Client: The target is a cupin type-2 domain-containing protein: MPLSSTEDRLGRPSRSRVEKKQRRKSANFNFSLVNFYAGAKNKFHSHTSDQILFVTKGEGIVASEAEEVGISTGDTAFIPAGEKHWHGAADGQDFTHISLTGADSETTQYDD

The starting antibody Fv, numbered sequentially along each chain, is: VH: EVQLVQSGAEVKKPGESLKISCKGSGYIFEDHRMHWVRQAPGQRLEWMGSIFVGSGIPAYNQKFKDRFVFSLDTSVSTAYLQISSLKAEDTAVYYCARKEAMRLEYWGQGTTVTVSS VL: DIQMTQSPSSVSASVGDRVTITCSASQGDGGWLNWYQQKPGKAPKLLIYHASNLQSGVPSRFSGSGSGTDFTLTISSLQPEDFATYYCQYFKTLPVTFGGGTKLEIK

Predicted complex (target, then binder):
């Protein structure tokens, strides 16, 4: 799961490497903005729904067990339901993307 | 210290087969993708493909989808490149390399293959 | 597939000179380009990753720049150990593509 919160209780900037900003939940979709900082990456996981990533800022990597590709601002990645994948920022980069999944989507984390 | 150590030079005749090994050490072998790169004499480097050690799932450059097979033996932390039905144009140095992010950071020393009649 | 055009194909220069090597991709975006050095009989060595990041242990006289389709490797003051062949590599999508190389000879 993406980390949340951009500041601690004392107003200091958060050092979280992954940050998710929740948007209003629709009946049919989970829609969020996810930030990865300083080359941060998540681990292999899958979703029970399809996932669409749209890059709004920076450069990232999306990986399945079959391939790993770079994605840049303006690119879209389509990750089928059930597919093991990870993604995150390219080394030395920040990376921001929209995440869209089905409203009832469930996530499985793998030990990669 | 990450190290990739490859098997020694091979001299073969057309039609024969060979299997190059690449033993990784200094890291968790299953967590990484191993790449194979070829360099014919005097030519540029050519990416052949890769294999994710954790799953054994390969991705081949379309140019090399025939006669070239990537495989693994995780019990000895070793990746293999098998080449069948050798041709003279397979004469080259073959490298394994471990990917880090979108770069090939660690390289084996290379295995020289000579195919001649 | 992305084609990499690397120039010059060879260059002769003296110790202390500044040398610039370029790579152009047939298409692309971002900074998905790496630079490698290869000496005779040796494996390639990573110098620069993601256009401009200096690999650990690489001397600071090496630098990279560029984005999109046009990229440059610069050696600010050549040393005797810098004669080698230099390759760019585009690594965003598959297949991964290398440039044709630039052979650097020191006078």
């Amino acid at each position: 799961m993406p980390l949340s919160s951009t500041e601690d209780r004392l107003g200091r900037p958060s050092r979280s490497r992954v940050e998710k900003k929740q948007r209003r939940k629709s009946a049919n979709f989970n829609f969020s903005l996810v930030n990865f900082y300083a080359g941060a990456k998540n681990k292999f996981h899958s979703h029970t729904s399809d996932q669409i990533l749209f890059v709004t800022k920076g450069e990232g990597i999306v990986a399945s067990e079959a391939e790993e590709v770079g994605i840049s601002t303006g690119d879209t990645a389509f990750i089928p339901a059930g597919e093991k994948h990870w993604h995150g920022a390219a080394d030395g980069q920040d990376f921001t993307h929209i995440s869209l999944t089905g409203a009832d989507s469930e996530t499985t984390q793998y030990d990669d | 210290e990450v190290q990739l150590v490859q098997s020694g030079a091979e001299v073969k005749k057309p039609g024969e087969s060979l299997k190059i090994s690449c033993k990784g050490s200094g890291y968790i072998f299953e967590d990484h993708r191993m790449h194979w790169v070829r360099q014919a004499p005097g030519q540029r480097l050519e990416w052949m493909g890769s294999i994710f050690v954790g799953s054994g799932i390969p991705a081949y450059n379309q140019k090399f989808k025939d006669r070239f097979v990537f495989s693994l033996d995780t019990s000895v932390s070793t990746a293999y490149l098998q080449i069948s039905s050798l041709k003279a144009e397979d004469t080259a140095v073959y490298y394994c390399a471990r990917k880090e992010a979108m770069r090939l950071e660690y390289w084996g020393q290379g295995t020289t293959v000579t195919v001649s009649s | 597939d992305i084609q990499m055009t690397q120039s010059p194909s060879s260059v002769s220069a003296s110790v202390g000179d500044r040398v610039t090597i370029t790579c152009s991709a047939s298409q692309g975006d971002g900074g998905w380009l790496n630079w490698y050095q290869q000496k005779p009989g040796k494996a390639p060595k990573l110098l620069i990753y993601h256009a401009s990041n200096l690999q650990s242990g690489v001397p600071s006289r090496f630098s990279g720049s560029g984005s999109g389709t046009d990229f440059t490797l610069t050696i600010s003051s050549l040393q005797p150990e810098d004669f080698a062949t230099y390759y760019c590599q585009y690594f965003k999508t598959l297949p991964v593509t290398f440039g044709g190389g630039t052979k650097l000879e020191i006078k």

What is the site like?

Consultant: It is acidic, spanning target strand residues Glu59 to Ile61 and Glu68 to Ser72, plus loops bearing Phe44, Glu65 and Asp91. Every structure and binding verdict here comes from computation rather than experiment.

Client: With heavy F52Y, would the binder hold on more firmly?

Consultant: No, about as firmly, by prediction. This CDR-H2 ring keeps its contact with target Phe44 and adds Glu65, without clear benefit. The starting design remains the parent sequence.

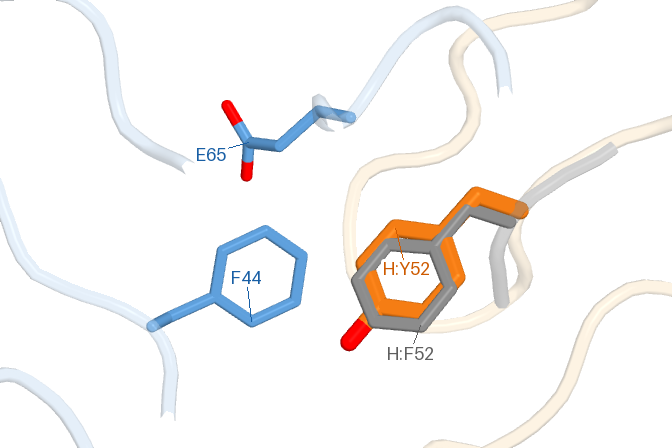
Heavy F52Y by target Phe44 and Glu65, with old side chains gray, new ones orange and target residues blue. Throughout, dashed lines are the polar contacts of just the one model drawn; the text counts only contacts that most of the models share.

Client: True or false: heavy S55L+M102L with light G31E binds less tightly than the parent sequence.

Consultant: True, far less tightly in the prediction. No reliable placement emerges. Originally, heavy Ser55 meets target Glu65, heavy Met102 lies against Ile61 and Val69, and light Gly31's backbone hydrogen-bonds to Glu59. A glutamate there might repel Glu59, but no edit is isolated.

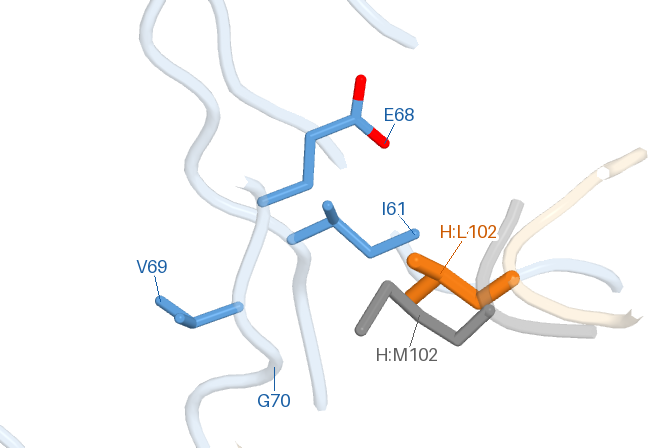
Heavy M102L, overlaid on the earlier pose, by target Ile61 and Val69.

Client: Would heavy S55Y+R103T hurt binding?

Consultant: Yes, it's predicted to hurt badly, again leaving the docking uncertain. Threonine cannot reproduce Arg103's salt bridge from CDR-H3 to target Asp91, and tyrosine may crowd Glu65.

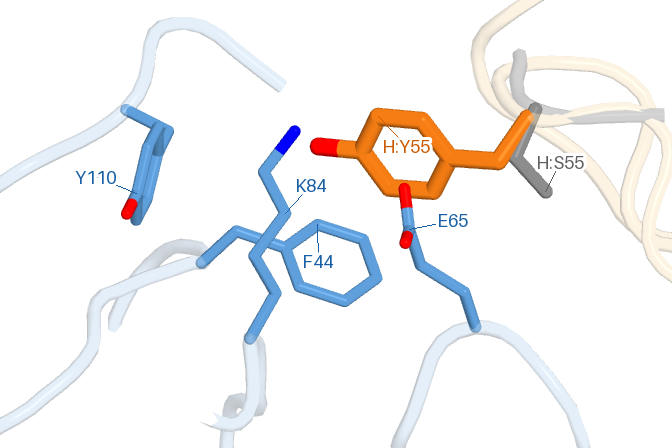
Heavy S55Y, overlaid on the earlier pose, by target Phe44 and Glu65.

Client: How would heavy F52Y+M102L with light K92R change the interaction?

Consultant: It should weaken it greatly, with no trustworthy pose. In CDR-L3, Lys92 pairs backbones with target Gly70 and forms a salt bridge to Asp75. F52Y alone is tolerated, so I suspect branched leucine or bulkier arginine fits poorly.

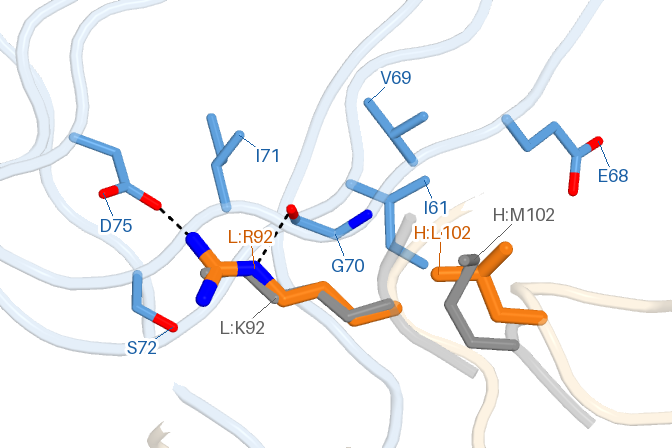
Light K92R and heavy M102L by target Ile61, Val69, Gly70 and Asp75.

Client: Would light T93V give a firmer hold?

Consultant: No, the predicted hold is similar. Threonine rests against target Val69, while valine makes no lasting contact, suggesting this contact matters little.

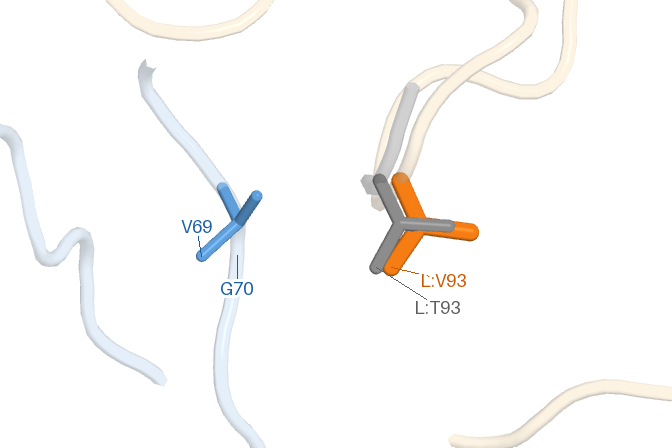
Light T93V by target Val69 and Gly70.

Client: True or false: heavy E100N binds less tightly.

Consultant: False; it's predicted to bind more tightly and becomes the parent sequence. Glu100 has no stable contact, and asparagine only grazes target Asp91. Heavy Met102's backbone gains a hydrogen bond to Asp91, and light Lys92 one to Ser72, though heavy Arg33 loses its salt bridge to Glu68. Removing negative charge near an acidic surface plausibly helps.

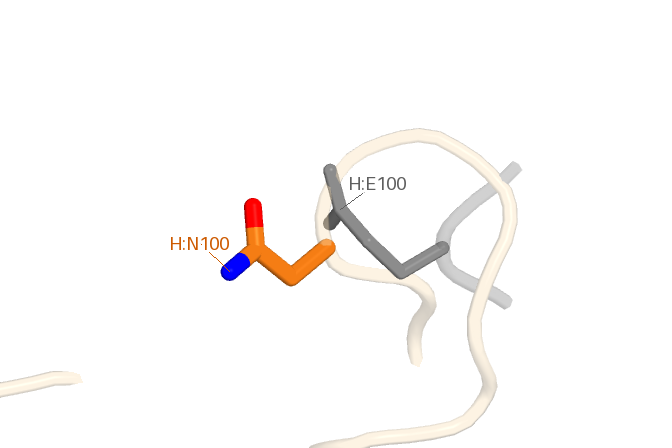
Heavy E100N, with no target residue close enough to draw.

Client: Would heavy H32Y+R33F hurt?

Consultant: No, it should help, and both edits carry forward. In CDR-H1, Arg33's hydrogen bonds to the target backbone at Glu65 and Ala66 give way to a ring lying along Ala66, Glu67 and Glu68. Position 32 makes no consistent contact either way. Heavy Ser55 gains a hydrogen bond to Glu65's backbone, and heavy Met102's backbone switches from Asp91 to Glu68. Better packing may explain it, though the edits share the credit.

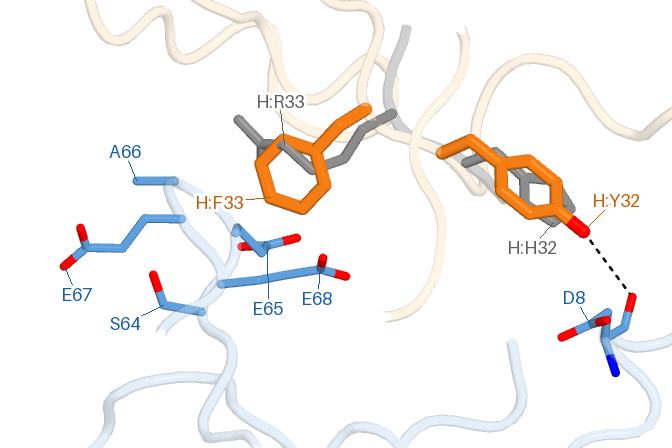
Heavy H32Y+R33F by target Ala66, Glu67 and Glu68.

Client: What would heavy S55P with light L94F do to the interaction?

Consultant: It's expected to weaken it. Light Phe94 meets target Glu67 more fully than leucine does, but proline cannot donate serine's hydrogen bond to Glu65's backbone, which may cost more.

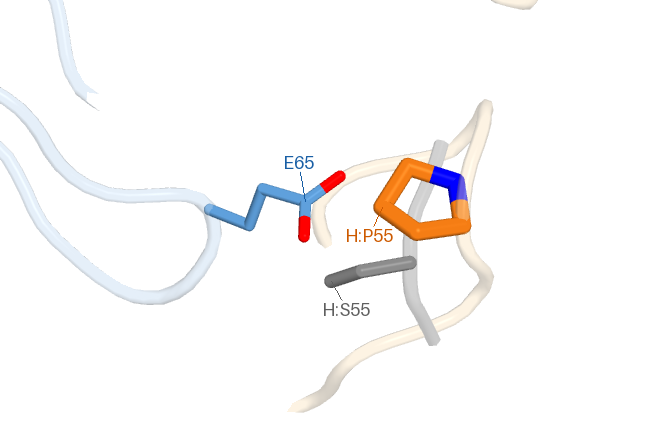
Heavy S55P by target Glu65.

Client: Would heavy A101S+R103Y grip more firmly?

Consultant: No, about as firmly in the model, so neither is kept. Ala101 only brushes the target, whereas serine hydrogen-bonds to Asp91's backbone. Tyrosine replaces arginine's salt bridge to Asp91 with a hydrogen bond and packing. These may offset the lost charge pairing.

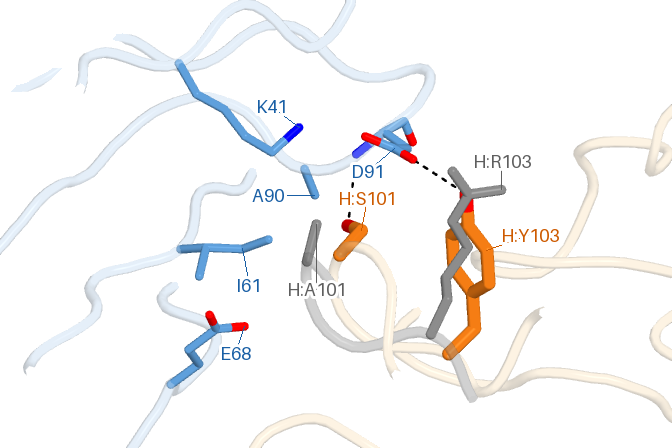
Heavy A101S+R103Y by target Lys41, Glu68 and Asp91.

Client: True or false: heavy F52P with light K92Q binds less tightly.

Consultant: True, as predicted, and the binder sits differently. Proline loses the ring's contact with target Phe44, while glutamine retains none of lysine's contacts with Gly70, Ile71 or Asp75. Either loss could dislodge it.

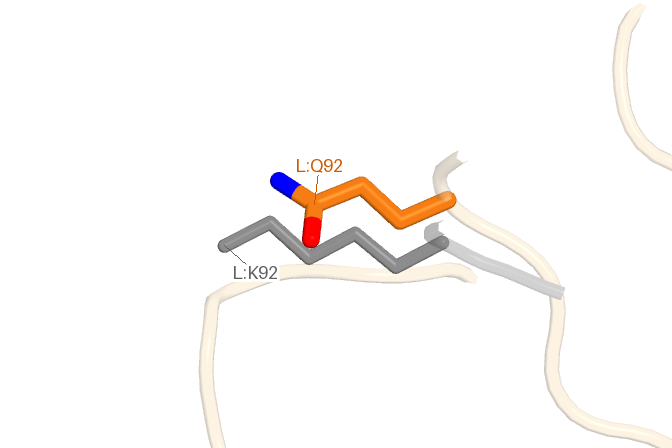
Light K92Q, with the old binder overlaid on the new pose and no target residue close enough to draw.

Client: Would heavy N100W with light G30S hurt?

Consultant: Yes, it's predicted to hurt. Unlike asparagine, tryptophan reaches target Lys41 and Trp86, and serine adds hydrogen bonds to Glu59 and Ser72. However, light Asp29 and Gly31 lose their bonds to Ser72 and Glu59, so CDR-L1 may merely be swapping bonds.

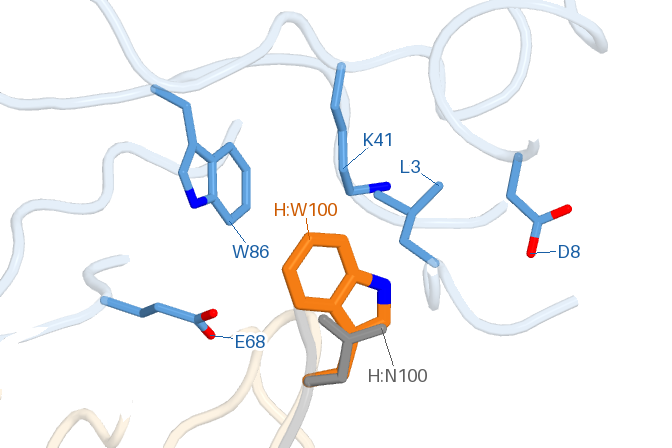
Heavy N100W by target Lys41 and Trp86.

Client: How would heavy S55A with light W32F affect binding?

Consultant: It should weaken it. Alanine drops the hydrogen bond to target Glu65's backbone. In CDR-L1, phenylalanine still covers Glu59, Gly70 and Ile71, but loses Gly60, Ala90 and tryptophan's hydrogen bond to Ser72. Each removes a donor, so either could be responsible.

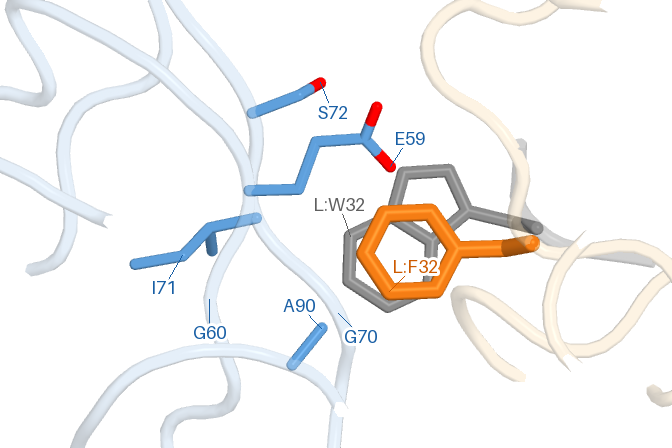
Light W32F by target Glu59, Gly70, Ile71 and Ser72.

Client: Would heavy I57N+R103T with light W32V hold more firmly?

Consultant: No, far less firmly by prediction, and in another pose. Heavy Ile57's packing against target Glu65 and Ala66 disappears, along with the Asp91 salt bridge and tryptophan's broad contact. The replacements form no lasting contacts, so several supports seem to go together.

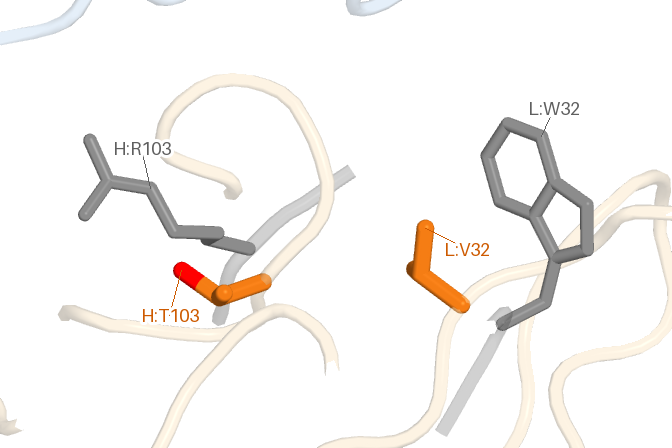
Light W32V and heavy R103T, with the old binder overlaid on the new pose and no target residue close enough to draw.

Client: True or false: heavy I28T binds less tightly.

Consultant: False; predicted binding is roughly equal. Neither side chain engages the target consistently, which probably explains it.

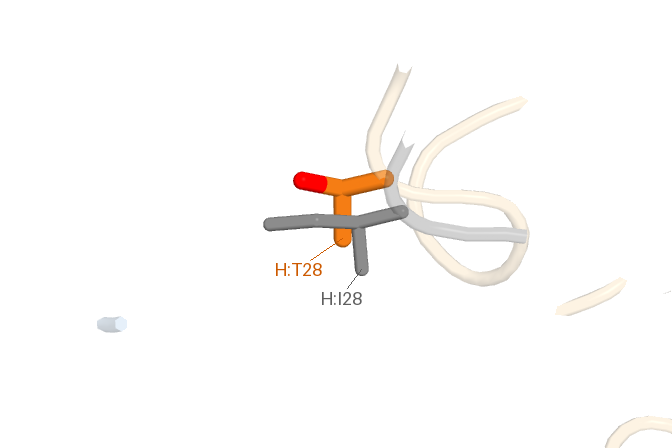
Heavy I28T, with no target residue close enough to draw.

Client: Would heavy F52Y+K99L+A101S hurt?

Consultant: No, it's expected to help, and all three are kept. Leucine packs against target Glu68, which lysine only skims. Tyr52 keeps the Phe44 and Glu65 contacts, and Ser101 touches as lightly as alanine. Leucine may be fitting against glutamate's carbon stem, but it is never tried alone.

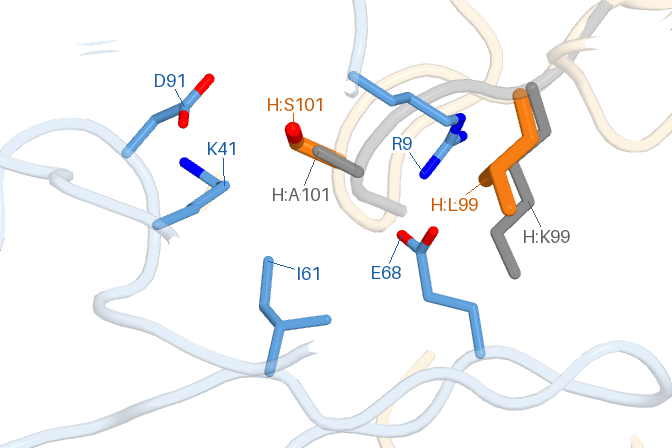
Heavy K99L+A101S by target Ile61, Glu68 and Asp91.

Client: Which design comes out best overall?

Consultant: That one, carrying heavy H32Y+R33F+F52Y+K99L+E100N+A101S and the original light chain. Its predicted binding is far better than the start's, with a confidently modelled interface where heavy Tyr32 also meets target Arg9.

Its sequence is: VH: EVQLVQSGAEVKKPGESLKISCKGSGYIFEDYFMHWVRQAPGQRLEWMGSIYVGSGIPAYNQKFKDRFVFSLDTSVSTAYLQISSLKAEDTAVYYCARLNSMRLEYWGQGTTVTVSS VL: DIQMTQSPSSVSASVGDRVTITCSASQGDGGWLNWYQQKPGKAPKLLIYHASNLQSGVPSRFSGSGSGTDFTLTISSLQPEDFATYYCQYFKTLPVTFGGGTKLEIK

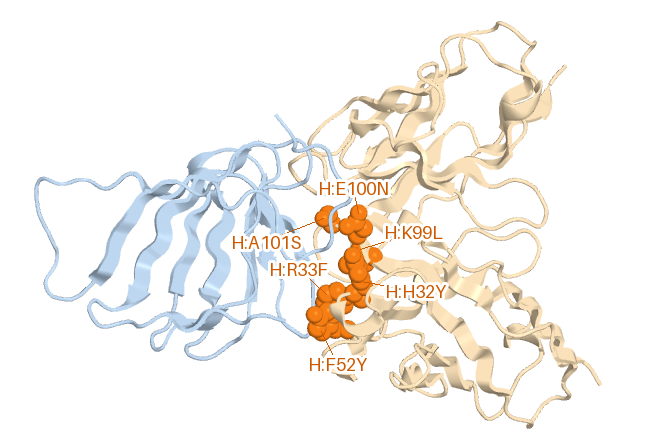
The final complex, with target pale blue, binder pale orange and side chains changed from the start as orange spheres.

Client: So what does this target want?

Consultant: The predictions favor uncharged packing around target Ala66 to Glu68, from heavy Phe33 and Leu99, despite the site's acidity. On the heavy chain, they also favor an aromatic at 52 against target Phe44, a small hydrogen-bond donor at 55 and isoleucine at 57 by Glu65, methionine at 102 against Ile61 and Val69, and arginine or perhaps tyrosine at 103 for Asp91.

On the light chain, they favor Trp32 across target Gly70 to Ser72, Lys92 reaching Asp75, and Gly31 and His50 bonding to Glu59.

They argue against glutamate at heavy 100 and, less certainly because those edits come in combinations, against prolines at heavy 52 or 55, leucine at heavy 102, threonine at heavy 103, and shrinking light Trp32.